# A helical minibinder against a DUF5615 domain-containing protein

The target is a DUF5615 domain-containing protein, with the sequence: MRFLVDECTGSKVARWLRDRGYEVFSVYDEARGISDDEVLEKALNENWILITNDKDFGDKVFREGSSHRGIVFLRLENERATNKINKLQLLLENYADRLPEQFVVVTENKVRFASP

The starting binder has 73 residues: GLLEAYGKLLNIIEELGVLLERLSPPKAKMVRMAFSFIKDIAEEIESGDDNEEELMREIDDLFDLLEKVLAEQ

Structure prediction before any mutation:
Amino acid sequence: MRFLVDECTGSKVARWLRDRGYEVFSVYDEARGISDDEVLEKALNENWILITNDKDFGDKVFREGSSHRGIVFLRLENERATNKINKLQLLLENYADRLPEQFVVVTENKVRFASP
Amino acid sequence: GLLEAYGKLLNIIEELGVLLERLSPPKAKMVRMAFSFIKDIAEEIESGDDNEEELMREIDDLFDLLEKVLAEQ
């Protein structure tokens, strides 16, 4: 699986995913300052699963029904990198096969899948 | 309370469901995704073992998103 890690989600998350053997594009490290639309287009065209914790970005994608190859929306009260990593580890351990093409919401307590 | 918030969510998704065939493909996709979330929420309410405060927040957020879509129609 290939992950595109949004700018606000951060380079520590991207590094952790790479250390687990995933292919990763980090917006913070590699394309800082590109727009939400550019991020979505890159993820769609190059077949990345997008990871973001930006509420406005995630809400926009959901509300507009935007095309994607999978989205993991982190809605966490604790936004420290260690908590993001802990939740991503649990997600990958339990649901990795379900992430492609799905809109996935991760909170402190649960994972939700939106199937069109 | 929780049941009141859930009831409001059901009312708005029913309105959007009536419009489903008239919605653009992206908006129809969004409505179908919302149905998926509502099904999960209903199961958690019936089970009674989830964080009610978090469920309320999720319901309110979903209602607000659906309300914006309905207003655009």

Its second and third helices face the target. Binder M30, M33, F37, L62 and L65 surround target F62, while binder E44, E58 and D61 pair with basic target side chains nearby. Each round mutates the template, the best design so far. All structures and outcomes here come from structure prediction, and real binding may differ.

## Round 1: P26->H, R32->M, M33->L, N51->S

Binder P26 rests on target G65, R32 on target P116, and M33 on target F62, A114 and P116; N51 grazes target N109. Mutating them together gives a large predicted loss. The variant cannot be placed reliably, and no single mutation can be blamed.

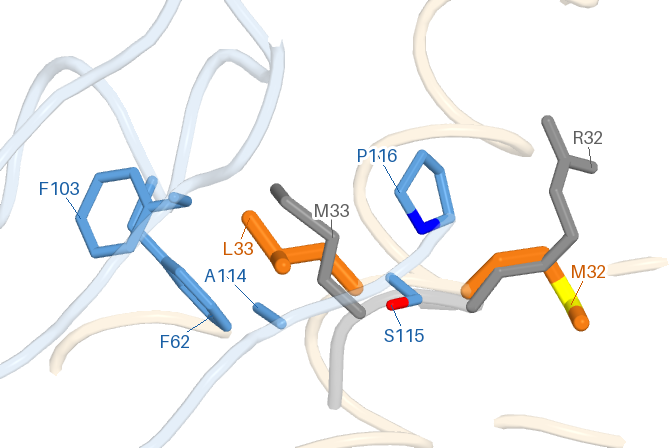
M33->L and R32->M, overlaid on the template's pose near target F62, A114 and P116, with old side chains gray, new ones orange and target residues blue. Each close-up shows one of several predicted models, with close polar atoms joined by dashes; the text goes by what most predictions agree on, which may be fewer bonds.

## Round 2: D40->Q, E58->Q, L65->F, E72->D

Binder E58 forms salt bridges with target K110 and R112, and L65 lies against target D59 and F62. D40 skims target R112 and F113, and E72 target R63. The modelled interface deteriorates sharply, leaving no dependable pose. Lost charge at 58 or added bulk at 65 could be responsible.

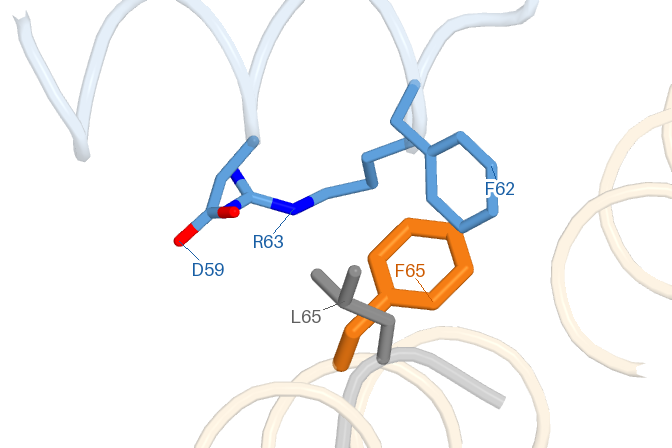
L65->F beside target D59, F62 and R63.

## Round 3: M33->I, E44->D, E54->D, E58->R

Binder M33 touches target F62, E44 and E58 pair with target K110 and R112, and E54 hydrogen-bonds to target T107 and N109. This variant underperforms in silico, and its position is uncertain. Arginine at 58 would face like charges, though its effect is not isolated.

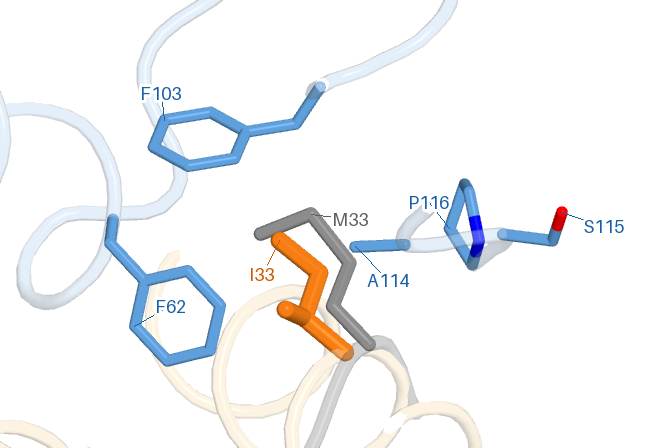
M33->I, overlaid on the template's pose near target F62, A114 and P116.

## Round 4: K27->W, M30->E, R57->Q

Binder K27 brushes target R63 and E64, M30 covers target F62 and R63, and R57 pairs with target E77. The result is far inferior by the score, with no trustworthy placement. Putting a charge beside an aromatic ring and removing a salt bridge are both plausible costs.

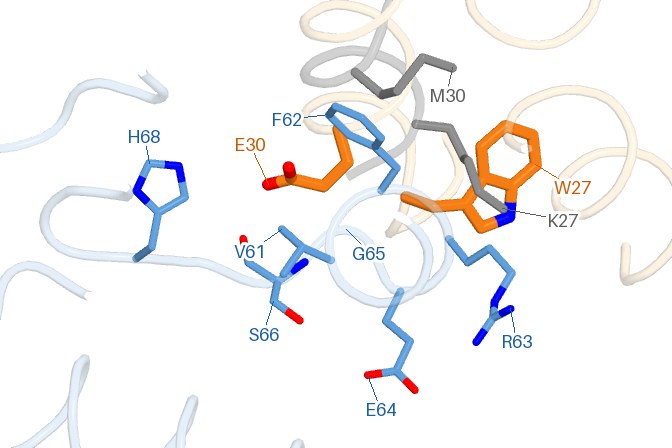
M30->E and K27->W near target F62, R63 and E64.

## Round 5: D61->Q

Binder D61 lies against target R75 and forms a salt bridge with it. Mutating it alone brings a predicted loss and an unresolved pose. Glutamine is longer and neutral, which suggests that this basic spot favors a short, negatively charged partner.

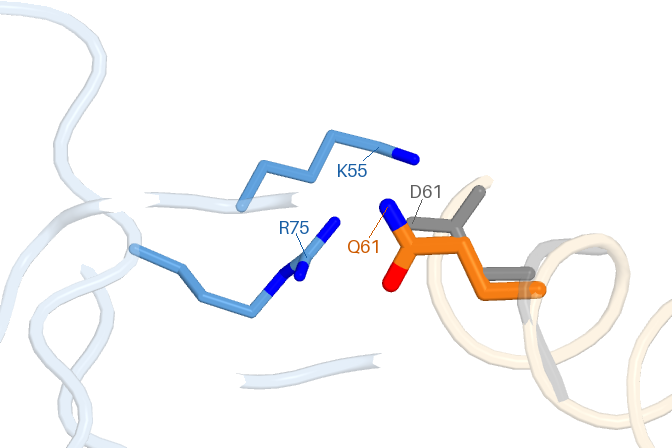
D61->Q beside target K55 and R75.

## Round 6: M33->F

Binder M33 reaches between target F62, A114 and P116. With phenylalanine there, the design underperforms badly in silico and finds no convincing position. Methionine's slender, flexible chain probably fits where a rigid ring cannot. The earlier losses with branched leucine and isoleucine agree, although other mutations accompanied them.

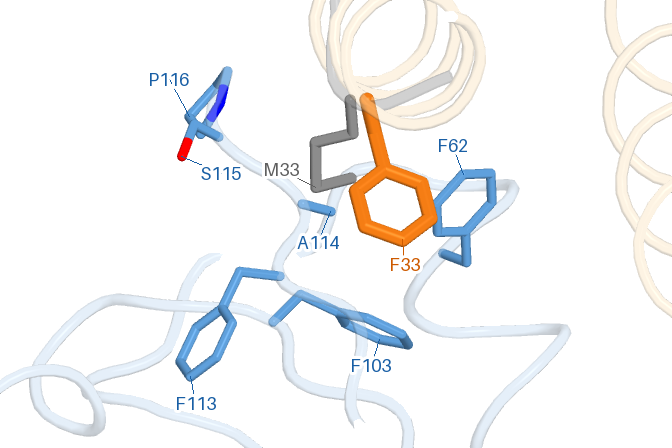
M33->F, overlaid on the template's pose near target F62, A114 and P116.

## Round 7: S36->Q

Binder S36 hydrogen-bonds to the backbone of target F113. Replacing it yields a large predicted gain, and Q36 enters the template.

Glutamine lies across target A114 and bonds to the backbone of S115 instead. Its extra reach likely lets it combine surface contact with a hydrogen bond. Binder A34 now meets target F62, and F37 meets target F103, while R32 leaves target P116 and E58 loses its bridge to target K110.

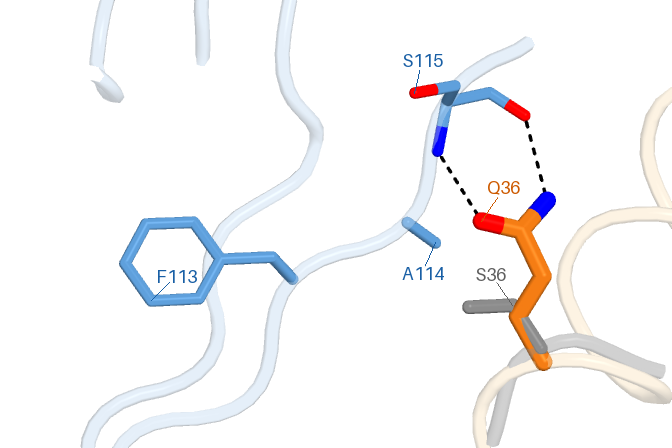
S36->Q beside target F113, A114 and S115.

## Round 8: A34->F, E54->A, E58->S

Binder A34 sits against target F62, E54 bonds to target T107 and N109, and E58 pairs with target R112. The modelled interface deteriorates severely, and the pose becomes unreliable. Stripping those polar contacts may explain it, as may crowding at 34.

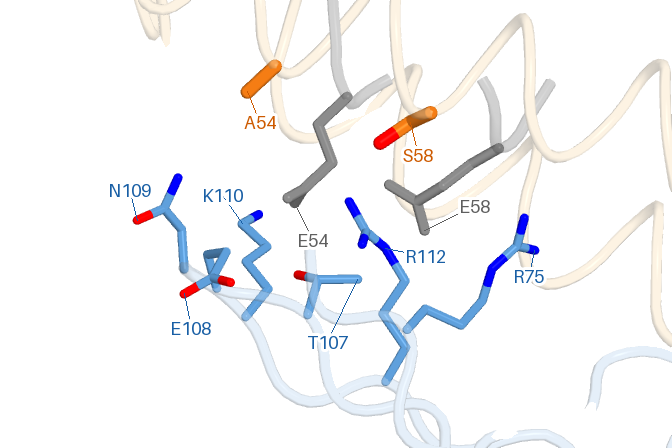
E54->A and E58->S near target T107, N109 and R112.

## Round 9: D40->S

Binder D40 makes only glancing contact with target R112. The score is essentially unchanged, so the template stays. Serine gains hydrogen bonds to R112, one involving backbone, but binder E44 and D49 lose salt bridges to target K110. The gains and losses may cancel.

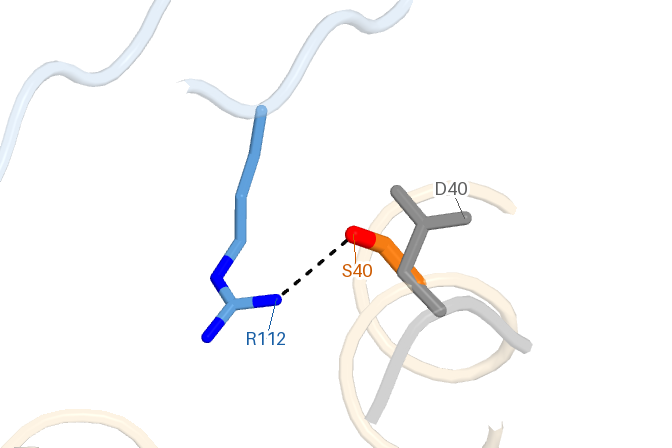
D40->S beside target R112.

## Round 10: R57->K, E58->R, L65->N

Binder R57 pairs with target E77, E58 pairs with target R112, and L65 touches target D59, F62 and R63. A large predicted loss follows, without a credible pose. Charge reversal at 58 is again a suspect, along with a polar amide replacing a hydrophobic side chain at 65.

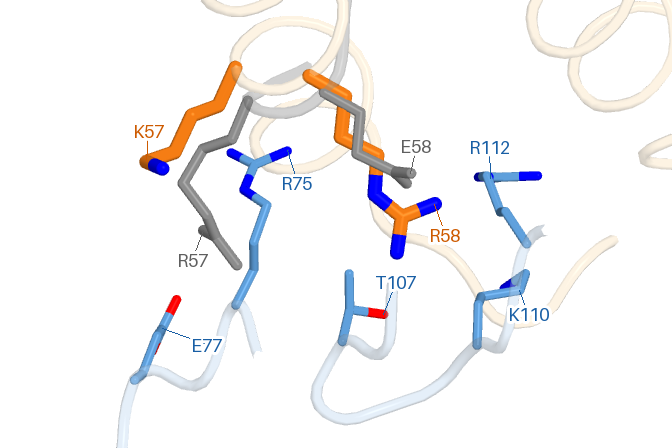
E58->R and R57->K, overlaid on the template's pose near target E77 and R112.

## Round 11: E44->D, L65->I, K68->D

Binder E44 bridges to target K110 and R112, L65 contacts target D59, F62 and R63, and K68 lies against target R63. The variant outperforms the template in silico and replaces it.

D44 keeps both salt bridges, I65 stays on target F62 and R63, and D68 forms a salt bridge with R63. Binder D40 and I41 also settle against target R112. Exchanging like charges for opposite ones at 68 is an appealing explanation, but the mutations share the credit.

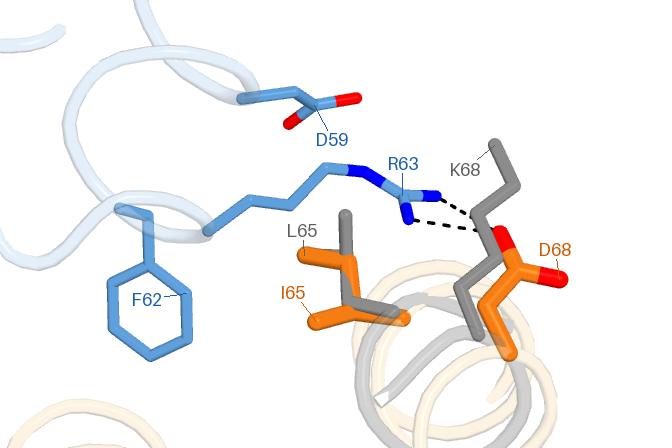
L65->I and K68->D beside target D59, F62 and R63.

## Round 12: E54->Q

Binder E54 hydrogen-bonds to target T107 and N109 and to the backbone of E108 and N109. The mutant is inferior by the score. Q54 merely touches target T107, and binder N51 loses its hold on target N109. A carboxylate accepts hydrogen bonds at both oxygens, so it probably serves this loop better than an amide of similar size.

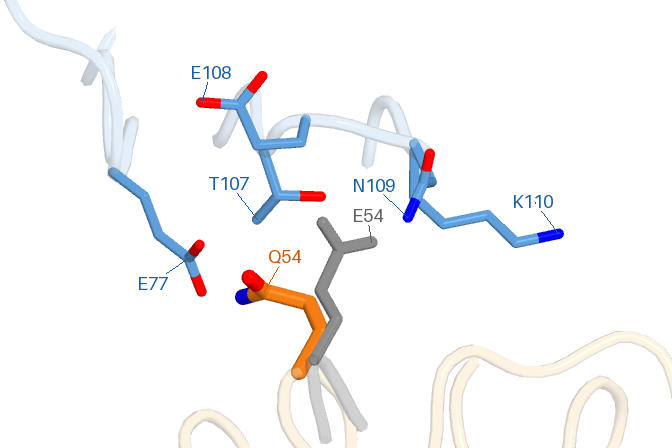
E54->Q beside target T107, E108 and N109.

## Round 13: A34->T, F37->L, D44->E, R57->N

Binder A34 touches target F62, and F37 spans target F62, F103, V105 and R112 through A114. D44 pairs with target K110 and R112, and R57 with target E77. The design falls far below the template in silico, with its placement in doubt. Crowding at 34 or the missing charge at 57 may contribute.

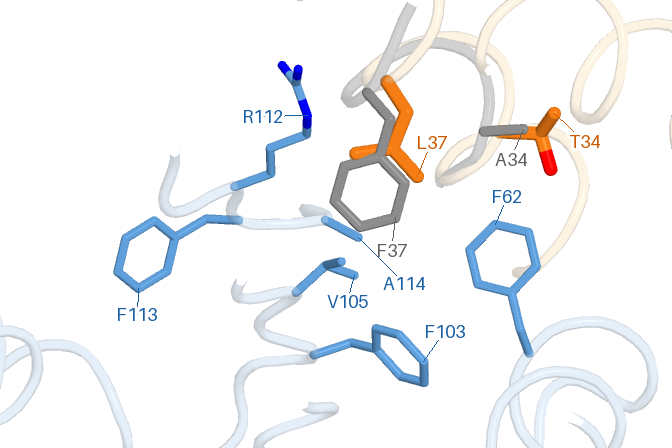
F37->L and A34->T near target F62, F103 and V105.

## Round 14: G1->S, K29->I, M30->V, L55->M

Binder K29 bonds to the backbone of target G65 and touches P116, while M30 covers target F62 and R63. G1 has no lasting contact, and L55 just reaches target R112. The modelled interface holds level, and the template is kept. I29 retains only target P116, while V30 preserves methionine's partners, suggesting some tolerance at this edge.

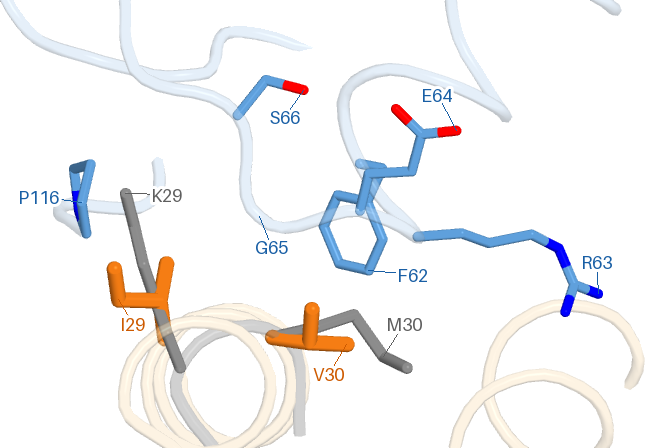
M30->V and K29->I near target F62, R63, G65 and P116.

## Round 15: K27->E, F37->L, D40->S, L70->K

Binder F37 covers the patch around target F62 and V105, and D40 rests on target R112. Neither K27 nor L70 has a steady partner. Together the mutations give a predicted gain and are carried forward.

L37 gives up target F103 and F113 but keeps F62, V105, R112 and A114. S40 hydrogen-bonds to target R112, and binder E72 replaces D68 in the salt bridge to target R63. E27 and K70 make no steady contact. D40->S alone was neutral on an earlier template, and F37->L appeared in a losing set, so the contacts do not single out a cause.

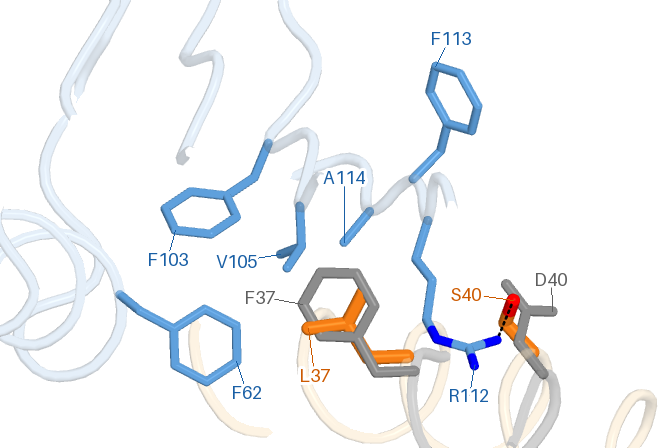
F37->L and D40->S near target F62, V105 and R112.

## Round 16: I12->L, P26->K, M30->V, A34->S

Binder I12 has no persistent contact, P26 grazes target E64 and G65, M30 lies on target F62 and R63, and A34 meets target F62. The variant performs about equally in silico and is not adopted. K26 reaches target E64 and binder D68 regains its bridge to target R63, perhaps offsetting the withdrawal of V30 and S34 from target F62.

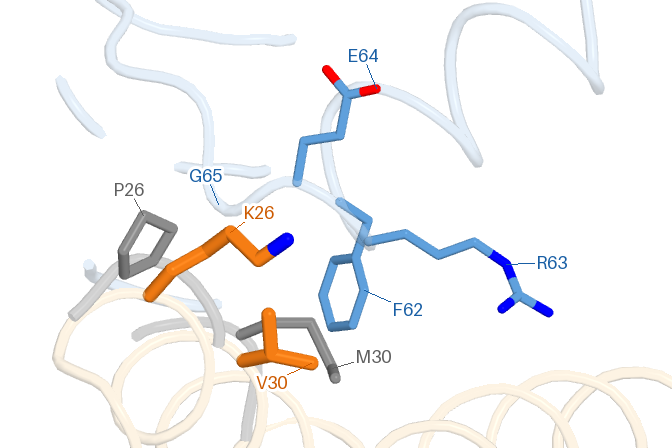
M30->V and P26->K near target F62, R63 and E64.

## What the target favors

The best design comes from round 15. It is far superior to the start by the score, and its interface is predicted with confidence. It carries K27->E, S36->Q, F37->L, D40->S, E44->D, L65->I, K68->D and L70->K.

Its sequence is: GLLEAYGKLLNIIEELGVLLERLSPPEAKMVRMAFQLIKSIAEDIESGDDNEEELMREIDDLFDILEDVKAEQ

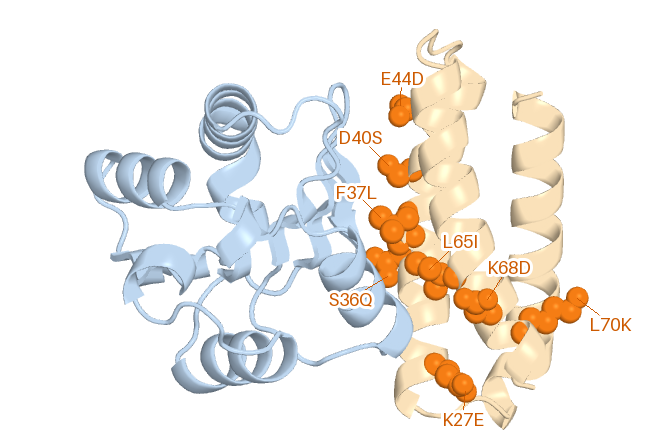
The final complex, with the target pale blue, the binder pale orange and side chains that differ from the start as orange spheres.

The predictions favor a nonpolar cluster around target F62, built from binder positions 30, 33, 34, 37, 62 and 65. Methionine suits 33, a small residue appears to suit 34, and aliphatic side chains serve at 37 and 65. Beside this cluster, glutamine at binder 36 reaches the backbone of target S115 and gives the clearest single predicted gain.

Around that core, they favor complementary polar groups. Binder D61 faces target K55 and R75, and binder E54 holds the target's T107 to N109 loop; both are supported by single mutations. With less direct evidence, acids suit binder 44 and 58, near target K110 and R112, and 68 or 72, near target R63. Arginine at binder 57 complements target E77.

The predictions argue against phenylalanine at binder 33 and against neutralizing 54 or 61. More tentatively, they also disfavor removing the acid at 58, losing arginine at 57, placing charge at 30, adding bulk at 34, or making 65 aromatic or polar.